User: What is the target, and where is its binding site?

Expert: It is a CBS domain containing protein from Desulfocurvibacter africanus, possibly just one domain of it. The site is a largely hydrophobic helical surface bordered by loops and several basic side chains.

User: Here are the sequences.

Target: MLVDEAMTKKVLTVEPDTKLEALLSTYRHDEISRLVYVVDKKEGLLGIISSFDILTKLVGGTGLNKLLGRRTVFDIKDGIEQHKHLTAADLMITNYLSVAPYENVTRAMEIISQKRILALPVASDNKLRGEISRYSILRAIARAGMRLPLG

Starting minibinder, 78 residues: SDIDDRFDAAYDDIRDEFRDDVRDEFPGDDDALDAFDALFDAIRDEVRDDFRLNGDDDNLRRELLFDLVLFILQWESR

This is the structural model for those sequences.
Amino acid sequence: MLVDEAMTKKVLTVEPDTKLEALLSTYRHDEISRLVYVVDKKEGLLGIISSFDILTKLVGGTGLNKLLGRRTVFDIKDGIEQHKHLTAADLMITNYLSVAPYENVTRAMEIISQKRILALPVASDNKLRGEISRYSILRAIARAGMRLPLG
Amino acid sequence: SDIDDRFDAAYDDIRDEFRDDVRDEFPGDDDALDAFDALFDAIRDEVRDDFRLNGDDDNLRRELLFDLVLFILQWESR
Repeated sequence: MLVDEAMTKKVLTVEPDTKLEALLSTYRHDEISRLVYVVDKKEGLLGIISSFDILTKLVGGTGLNKLLGRRTVFDIKDGIEQHKHLTAADLMITNYLSVAPYENVTRAMEIISQKRILALPVASDNKLRGEISRYSILRAIARAGMRLPLG
Repeated sequence: SDIDDRFDAAYDDIRDEFRDDVRDEFPGDDDALDAFDALFDAIRDEVRDDFRLNGDDDNLRRELLFDLVLFILQWESR
């Protein structure tokens, strides 16, 4: 099975100058995506943003334990106001791993398992093509009537 | 199974806690509580499937916390 056959093509994208509040507004209808992909006007992938990275930025690393408590909602609101000038480019990471659509899904599964990440960008020809995750691979296997690989 | 039992216990506890947070943010707003309940019902199966793959209670809570924060911000802007 190729990555192209198992990837999710509909992903959340923003431009690099997207401000924090506008970025957060793009999540309100996304039940599946764990990542936001920062792309240029030609759909070239510039970086990725996770919900964890956003939370960590808003309350700081030591504040993350407090994110598990009740007053955390007030701390996050203050963090959003304090950081409202930040853009997607400021929040993104650029040292991400990726796979190509013509690669085998076993390569994507190796990276996901070894790095303990939920999903990978799929890119080719300097353009974002989609996202591949353990979840999207399992859905593709189920649609194909195939068994899950052991291990 | 054991992983599904762990999920149901953790999810229900987190949802109940976060429902109290919604009540505190929007006192007397029963529509907010109803919308929160509908959201968490709608995402439950997908979040369960993710939990089966990763089995991490702390990751589960962080994912649901992000959803709570988005819900509160969206409800405030109505």

How do they fit together?

Expert: The binder's third helix lays Leu65, Phe66, Val69, Leu70 and Leu73 against that surface, while acidic residues pair with target Arg34 and Lys77. Every structure and binding effect here, however believable, is computed rather than measured. Each trial is compared with the parent sequence, the best design so far.

User: What does p.Glu63Arg with p.Phe66Asn do in the third helix?

Expert: The pair is expected to hurt, and no reliable pose emerges. Binder Glu63 pairs with target Arg34, which arginine would repel. Binder Phe66 nestles among target Leu24, Tyr27, Ser51, Ile54 and Leu55, a poor setting for small, polar asparagine. Either replacement could be responsible.

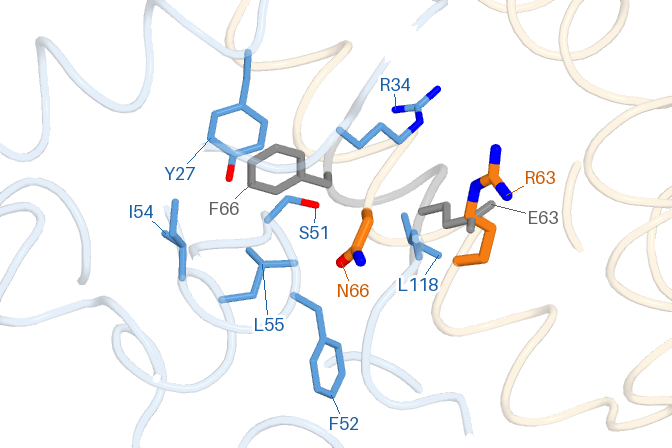
The p.Phe66Asn and p.Glu63Arg replacements near target Tyr27, Arg34 and Leu55, with old side chains gray, new ones orange and target residues blue. Dashes in these pictures mark polar contacts in a single prediction; the discussion ignores those that don't recur across predictions.

User: And p.Asp21Ile, in the first helix?

Expert: It scores level with the parent sequence, which stays. Isoleucine rests against target Val73, which aspartate only grazes. Binder Glu63 and Asp50 lose their salt bridges to target Arg34, however, so gains and losses may cancel.

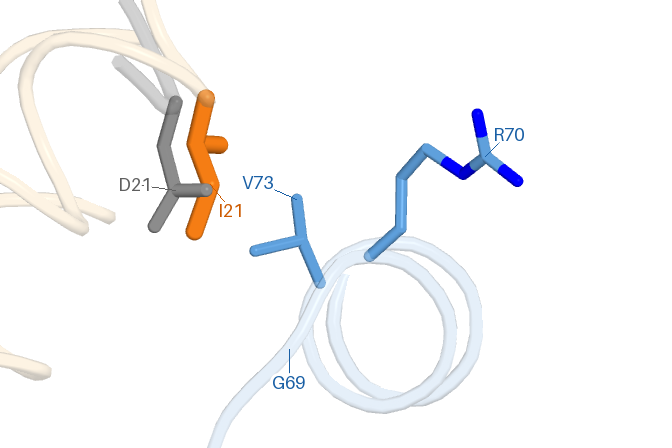
The p.Asp21Ile replacement beside target Gly69, Arg70 and Val73.

User: What about p.Glu76Gln, near the binder's C-terminus?

Expert: The modelled interaction gets weaker, and the binder's placement becomes uncertain. Glutamine keeps roughly the shape of Glu76 but cannot form its salt bridge with target Lys77, suggesting that the charge matters.

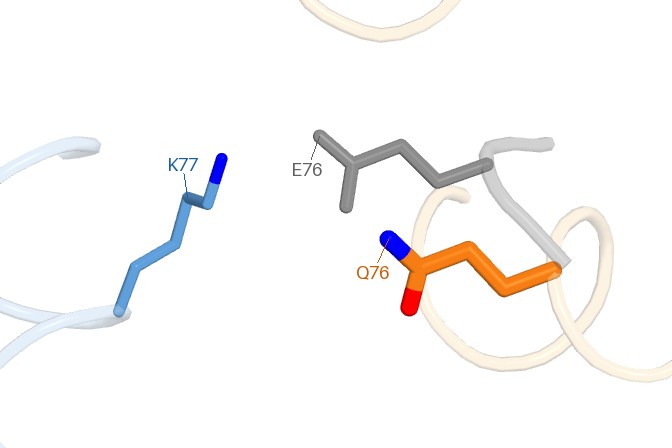
The p.Glu76Gln replacement with target Lys77.

User: How does p.Glu46Met fare in the second helix?

Expert: It is expected to help, and joins the parent sequence. Glutamate touches target Ile32, whereas methionine also lies along Asp30 and Glu31. A flexible, neutral side chain probably suits this acidic loop better. The pose shifts too, bringing binder Glu17 and Asp21 into salt bridges with target Lys66.

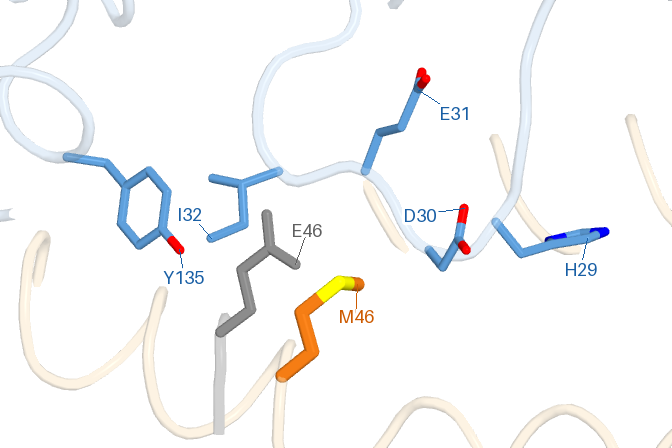
The p.Glu46Met replacement beside target Asp30, Glu31 and Ile32.

User: What happens with p.Asp49Val and p.Glu63Asp together?

Expert: This variant scores below the parent sequence. Binder Val49, in the second helix, reaches target Tyr135, where aspartate has no stable partner. But the shorter Asp63 hardly reaches target Arg34, giving up glutamate's salt bridge there and its hydrogen bond to target Ser51. The bridges to target Lys66 also disappear.

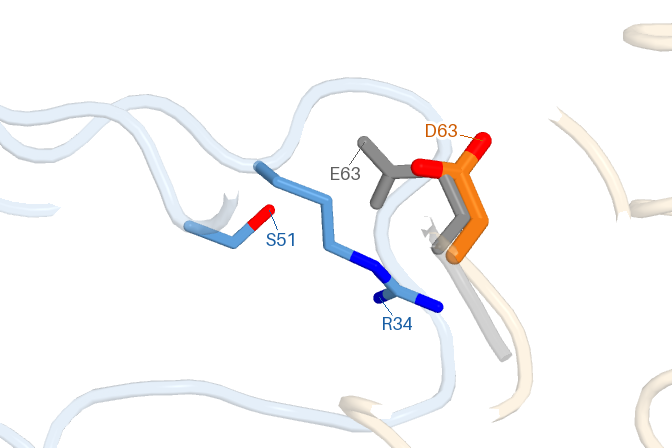
The p.Glu63Asp replacement with target Arg34 and Ser51.

User: And p.Asp49Val alone?

Expert: The modelled interaction is essentially unchanged, so the replacement is not kept. Neither side chain holds a lasting target contact here. This points to the shortening of binder Glu63 as the likelier problem in the previous trial.

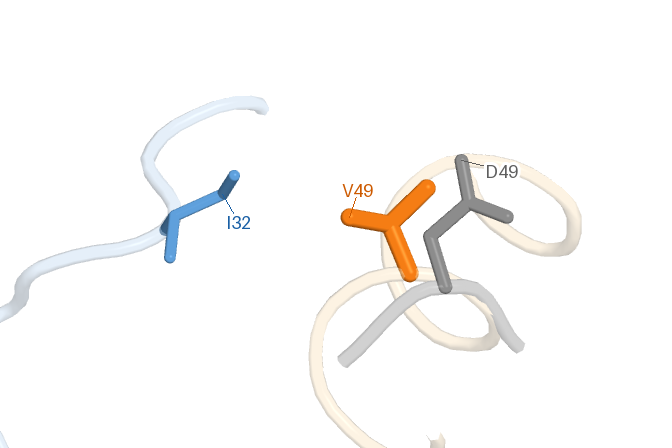
The p.Asp49Val replacement near target Ile32.

User: What if p.Asp49Val comes with p.Gly55Glu, in the loop before the third helix?

Expert: The modelled interaction gets stronger, and both enter the parent sequence. Binder Val49 meets target Tyr135, while the bridges to target Lys66 go. Since valine alone is neutral, Glu55 seems to contribute, at least in this pairing. Like glycine, it has no persistent target contact, so the contacts leave its role unexplained.

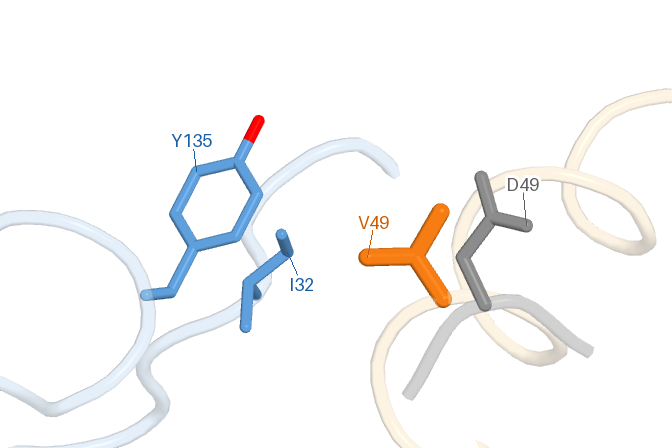
The p.Asp49Val replacement with target Ile32 and Tyr135.

User: How about p.Leu70Tyr, in the third helix?

Expert: It is expected to hurt badly. Binder Leu70 fits against target Leu24, Tyr27 and His29, while the tyrosine variant has no dependable pose. The larger ring and its hydroxyl probably cannot be accommodated there.

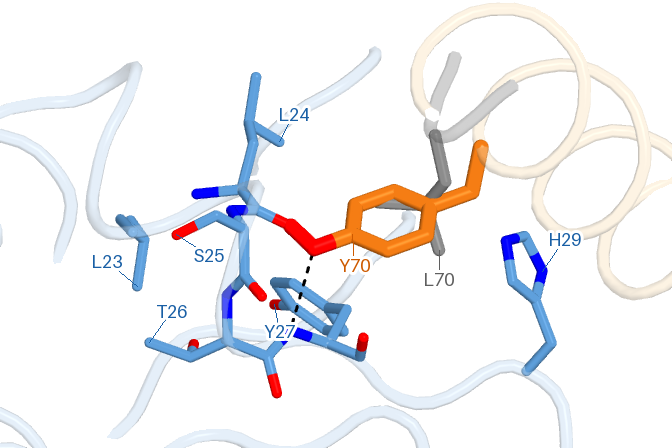
The p.Leu70Tyr replacement among target Leu24, Tyr27 and His29.

User: What comes of p.Leu39Phe with p.Glu63Ser?

Expert: They score far below the parent sequence. In the second helix, Phe39 keeps leucine's contact with target His29. Binder Ser63 hydrogen-bonds to target Arg34, which Glu63 now only brushes. Those contacts don't explain the drop, but the pose shifts, separating binder Leu53 from target Tyr135 and binder Leu65 from target Leu55. Neither replacement can be singled out.

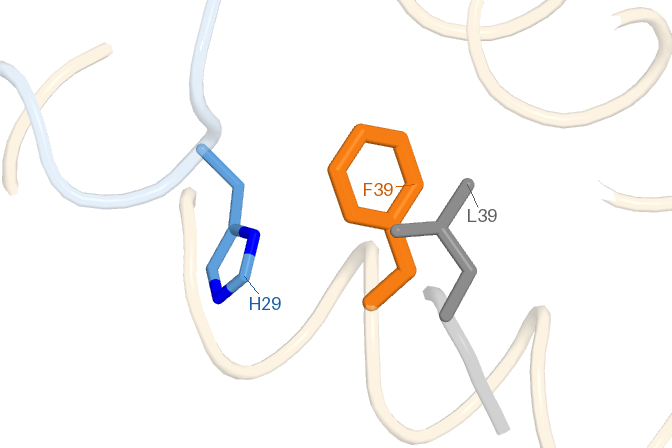
The p.Leu39Phe replacement beside target His29.

User: And p.Phe66Met with p.Leu73Met, both in the third helix?

Expert: The modelled interaction gets much weaker. Binder Met66 retains only target Leu55 from the broad patch that phenylalanine covers, while Met73 keeps target Leu24 and trades Glu21 for Ile80. Losing the ring's wide, flat surface is a plausible cause, though this trial cannot separate the two.

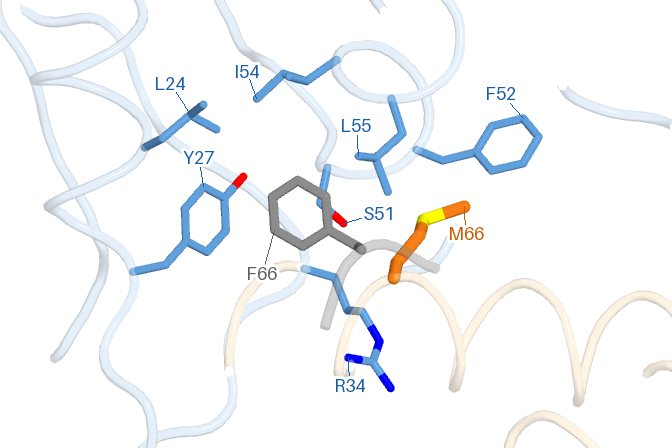
The p.Phe66Met replacement among target Leu24, Tyr27, Ile54 and Leu55.

User: What does p.Glu25Arg with p.Leu68Phe do?

Expert: A large loss is predicted, with no trustworthy placement. In the first helix, Glu25 touches target Val73 and Phe74 and pairs with Lys77, which arginine would repel. In the third, Leu68 sits against target Val73 and Ile76, where phenylalanine may be too bulky. Either or both could be at fault.

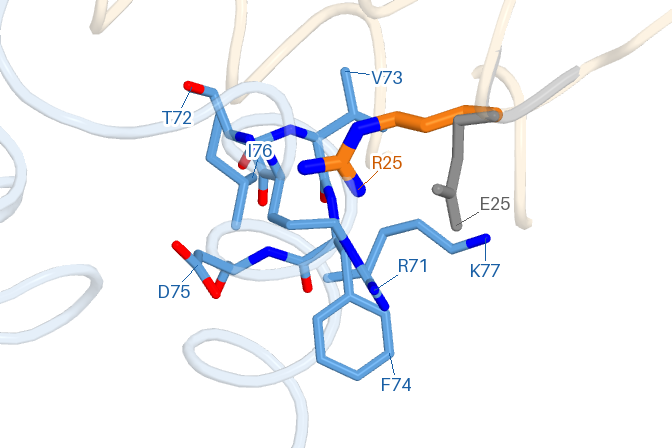
The p.Glu25Arg replacement, laid onto the earlier design's pose, near target Val73, Phe74 and Lys77.

User: How does p.Arg62Leu fare, early in the third helix?

Expert: It scores above the parent sequence and is carried forward. Arginine lies against target Phe52 and Leu64, whereas leucine contacts Phe52, Leu67 and Leu68. This oily patch probably prefers a nonpolar partner. Binder Glu17 and Asp21 also gain salt bridges to target Arg70 and Arg71, respectively.

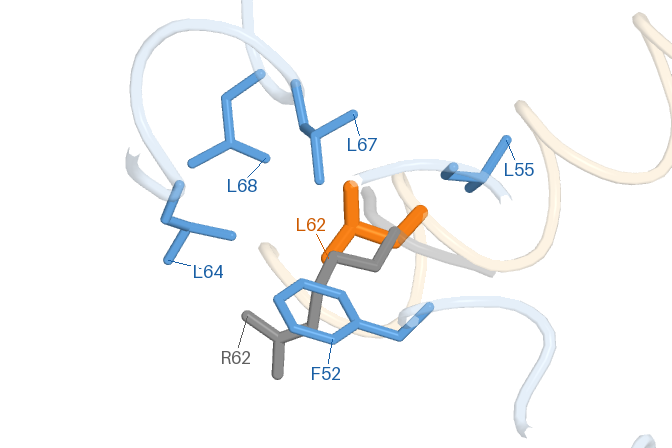
The p.Arg62Leu replacement among target Phe52, Leu64, Leu67 and Leu68.

User: And its neighbor, with p.Arg61Asp?

Expert: That is expected to hurt greatly, leaving the pose unresolved. Binder Arg61 leans on target Leu68 and hydrogen-bonds to the backbone of target Leu68 and Gly69. Aspartate is shorter and cannot donate hydrogen bonds to backbone carbonyls, which likely explains the loss.

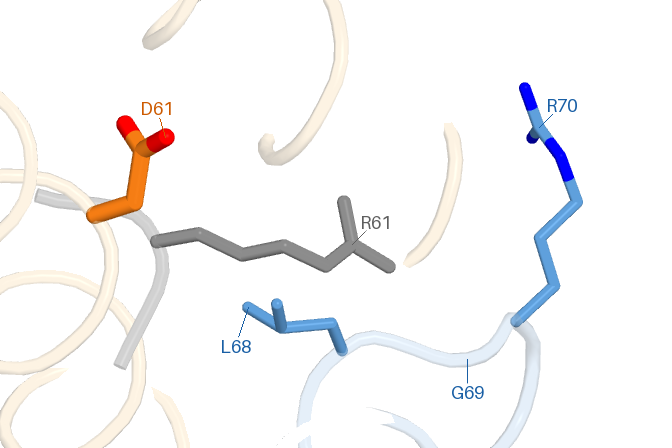
The p.Arg61Asp replacement, laid onto the earlier design's pose, beside target Leu68, Gly69 and Arg70.

User: What about p.Leu73Met by itself?

Expert: The modelled interaction gets weaker. Binder Leu73 now rests on target Ile80, and methionine meets target Leu24 instead. Binder Glu63 regains its bridge to target Arg34, but binder Asp21 and Asp24 lose theirs to target Arg71. Branched leucine may seat the helix better, so Met73 could also have contributed to the earlier double-methionine loss.

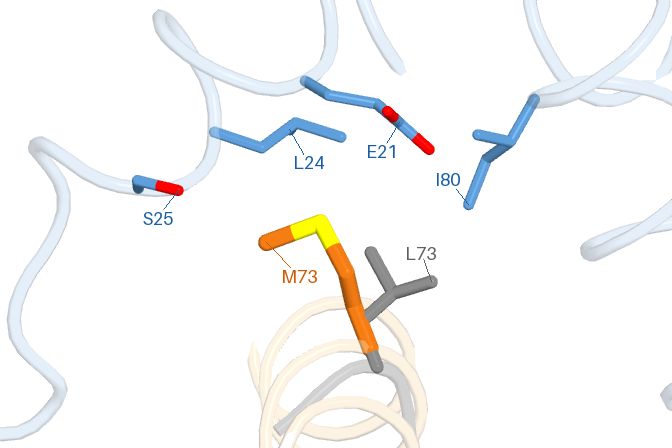
The p.Leu73Met replacement with target Leu24 and Ile80.

User: What is the effect of p.Asp58Gly, near the start of the third helix?

Expert: It scores below the parent sequence. Aspartate's contact with target Leu68 vanishes, and binder Arg61 and Leu62 let go of that residue too. Glycine may loosen this end of the helix as well as removing a side chain.

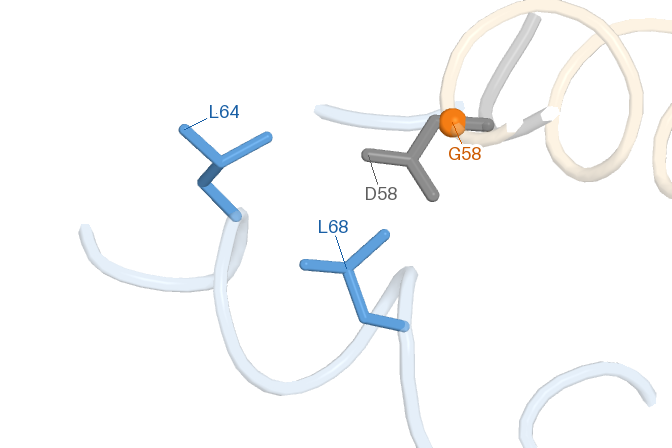
The p.Asp58Gly replacement near target Leu64 and Leu68.

User: And p.Leu39Asp, in the second helix?

Expert: The modelled interaction gets far weaker, and no convincing pose is found. Binder Leu39 lies against target His29. Aspartate removes that nonpolar surface and probably puts negative charge near target Asp30 and Glu31.

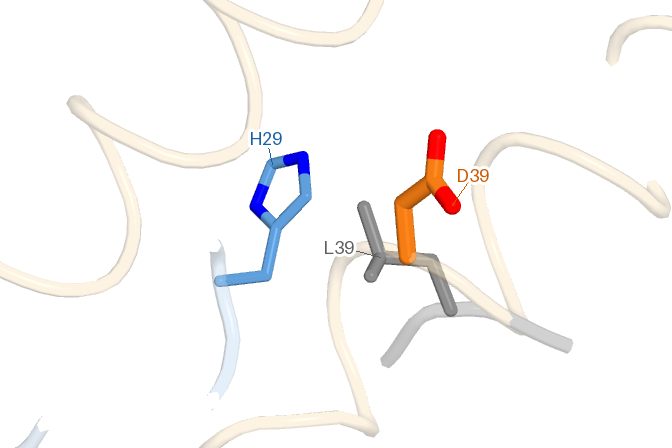
The p.Leu39Asp replacement, laid onto the earlier design's pose, beside target His29.

User: Which design is best overall?

Expert: The one carrying p.Glu46Met, p.Asp49Val, p.Gly55Glu and p.Arg62Leu. It scores far above the starting design, with a confidently predicted interface.

Final sequence: SDIDDRFDAAYDDIRDEFRDDVRDEFPGDDDALDAFDALFDAIRDMVRVDFRLNEDDDNLRLELLFDLVLFILQWESR

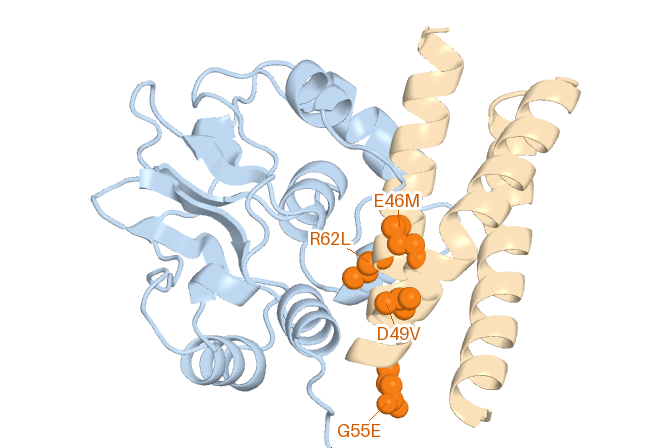
The whole final complex, with the target pale blue, the binder pale orange and side chains that differ from the start as orange spheres.

User: So what does this target want from a binder?

Expert: The predictions favor a hydrophobic face on the third helix: leucine at 62 against target Phe52, Leu67 and Leu68, phenylalanine at 66 among target Leu24, Tyr27 and Leu55, and leucines at 70 and 73. On the second helix, they favor Leu39 against target His29 and neutral Met46 along the acidic loop. Binder Val49 is favored together with Glu55, for reasons that remain unclear.

Around that core, the preferred design has acidic binder residues facing basic target ones: Glu17 at Arg70, Asp21 and Asp24 at Arg71, Asp67 at Arg34, and Glu25 and Glu76 at Lys77. Binder Arg61 supplies hydrogen bonds to the target backbone, with Asp58 alongside.

The predictions argue against tyrosine at binder position 70, methionine at 73, aspartate at 39 or 61, glycine at 58 and removing the charge at 76. Replacing binder Glu25, Glu63, Phe66 or Leu68 also looks risky, though that evidence comes only from paired replacements.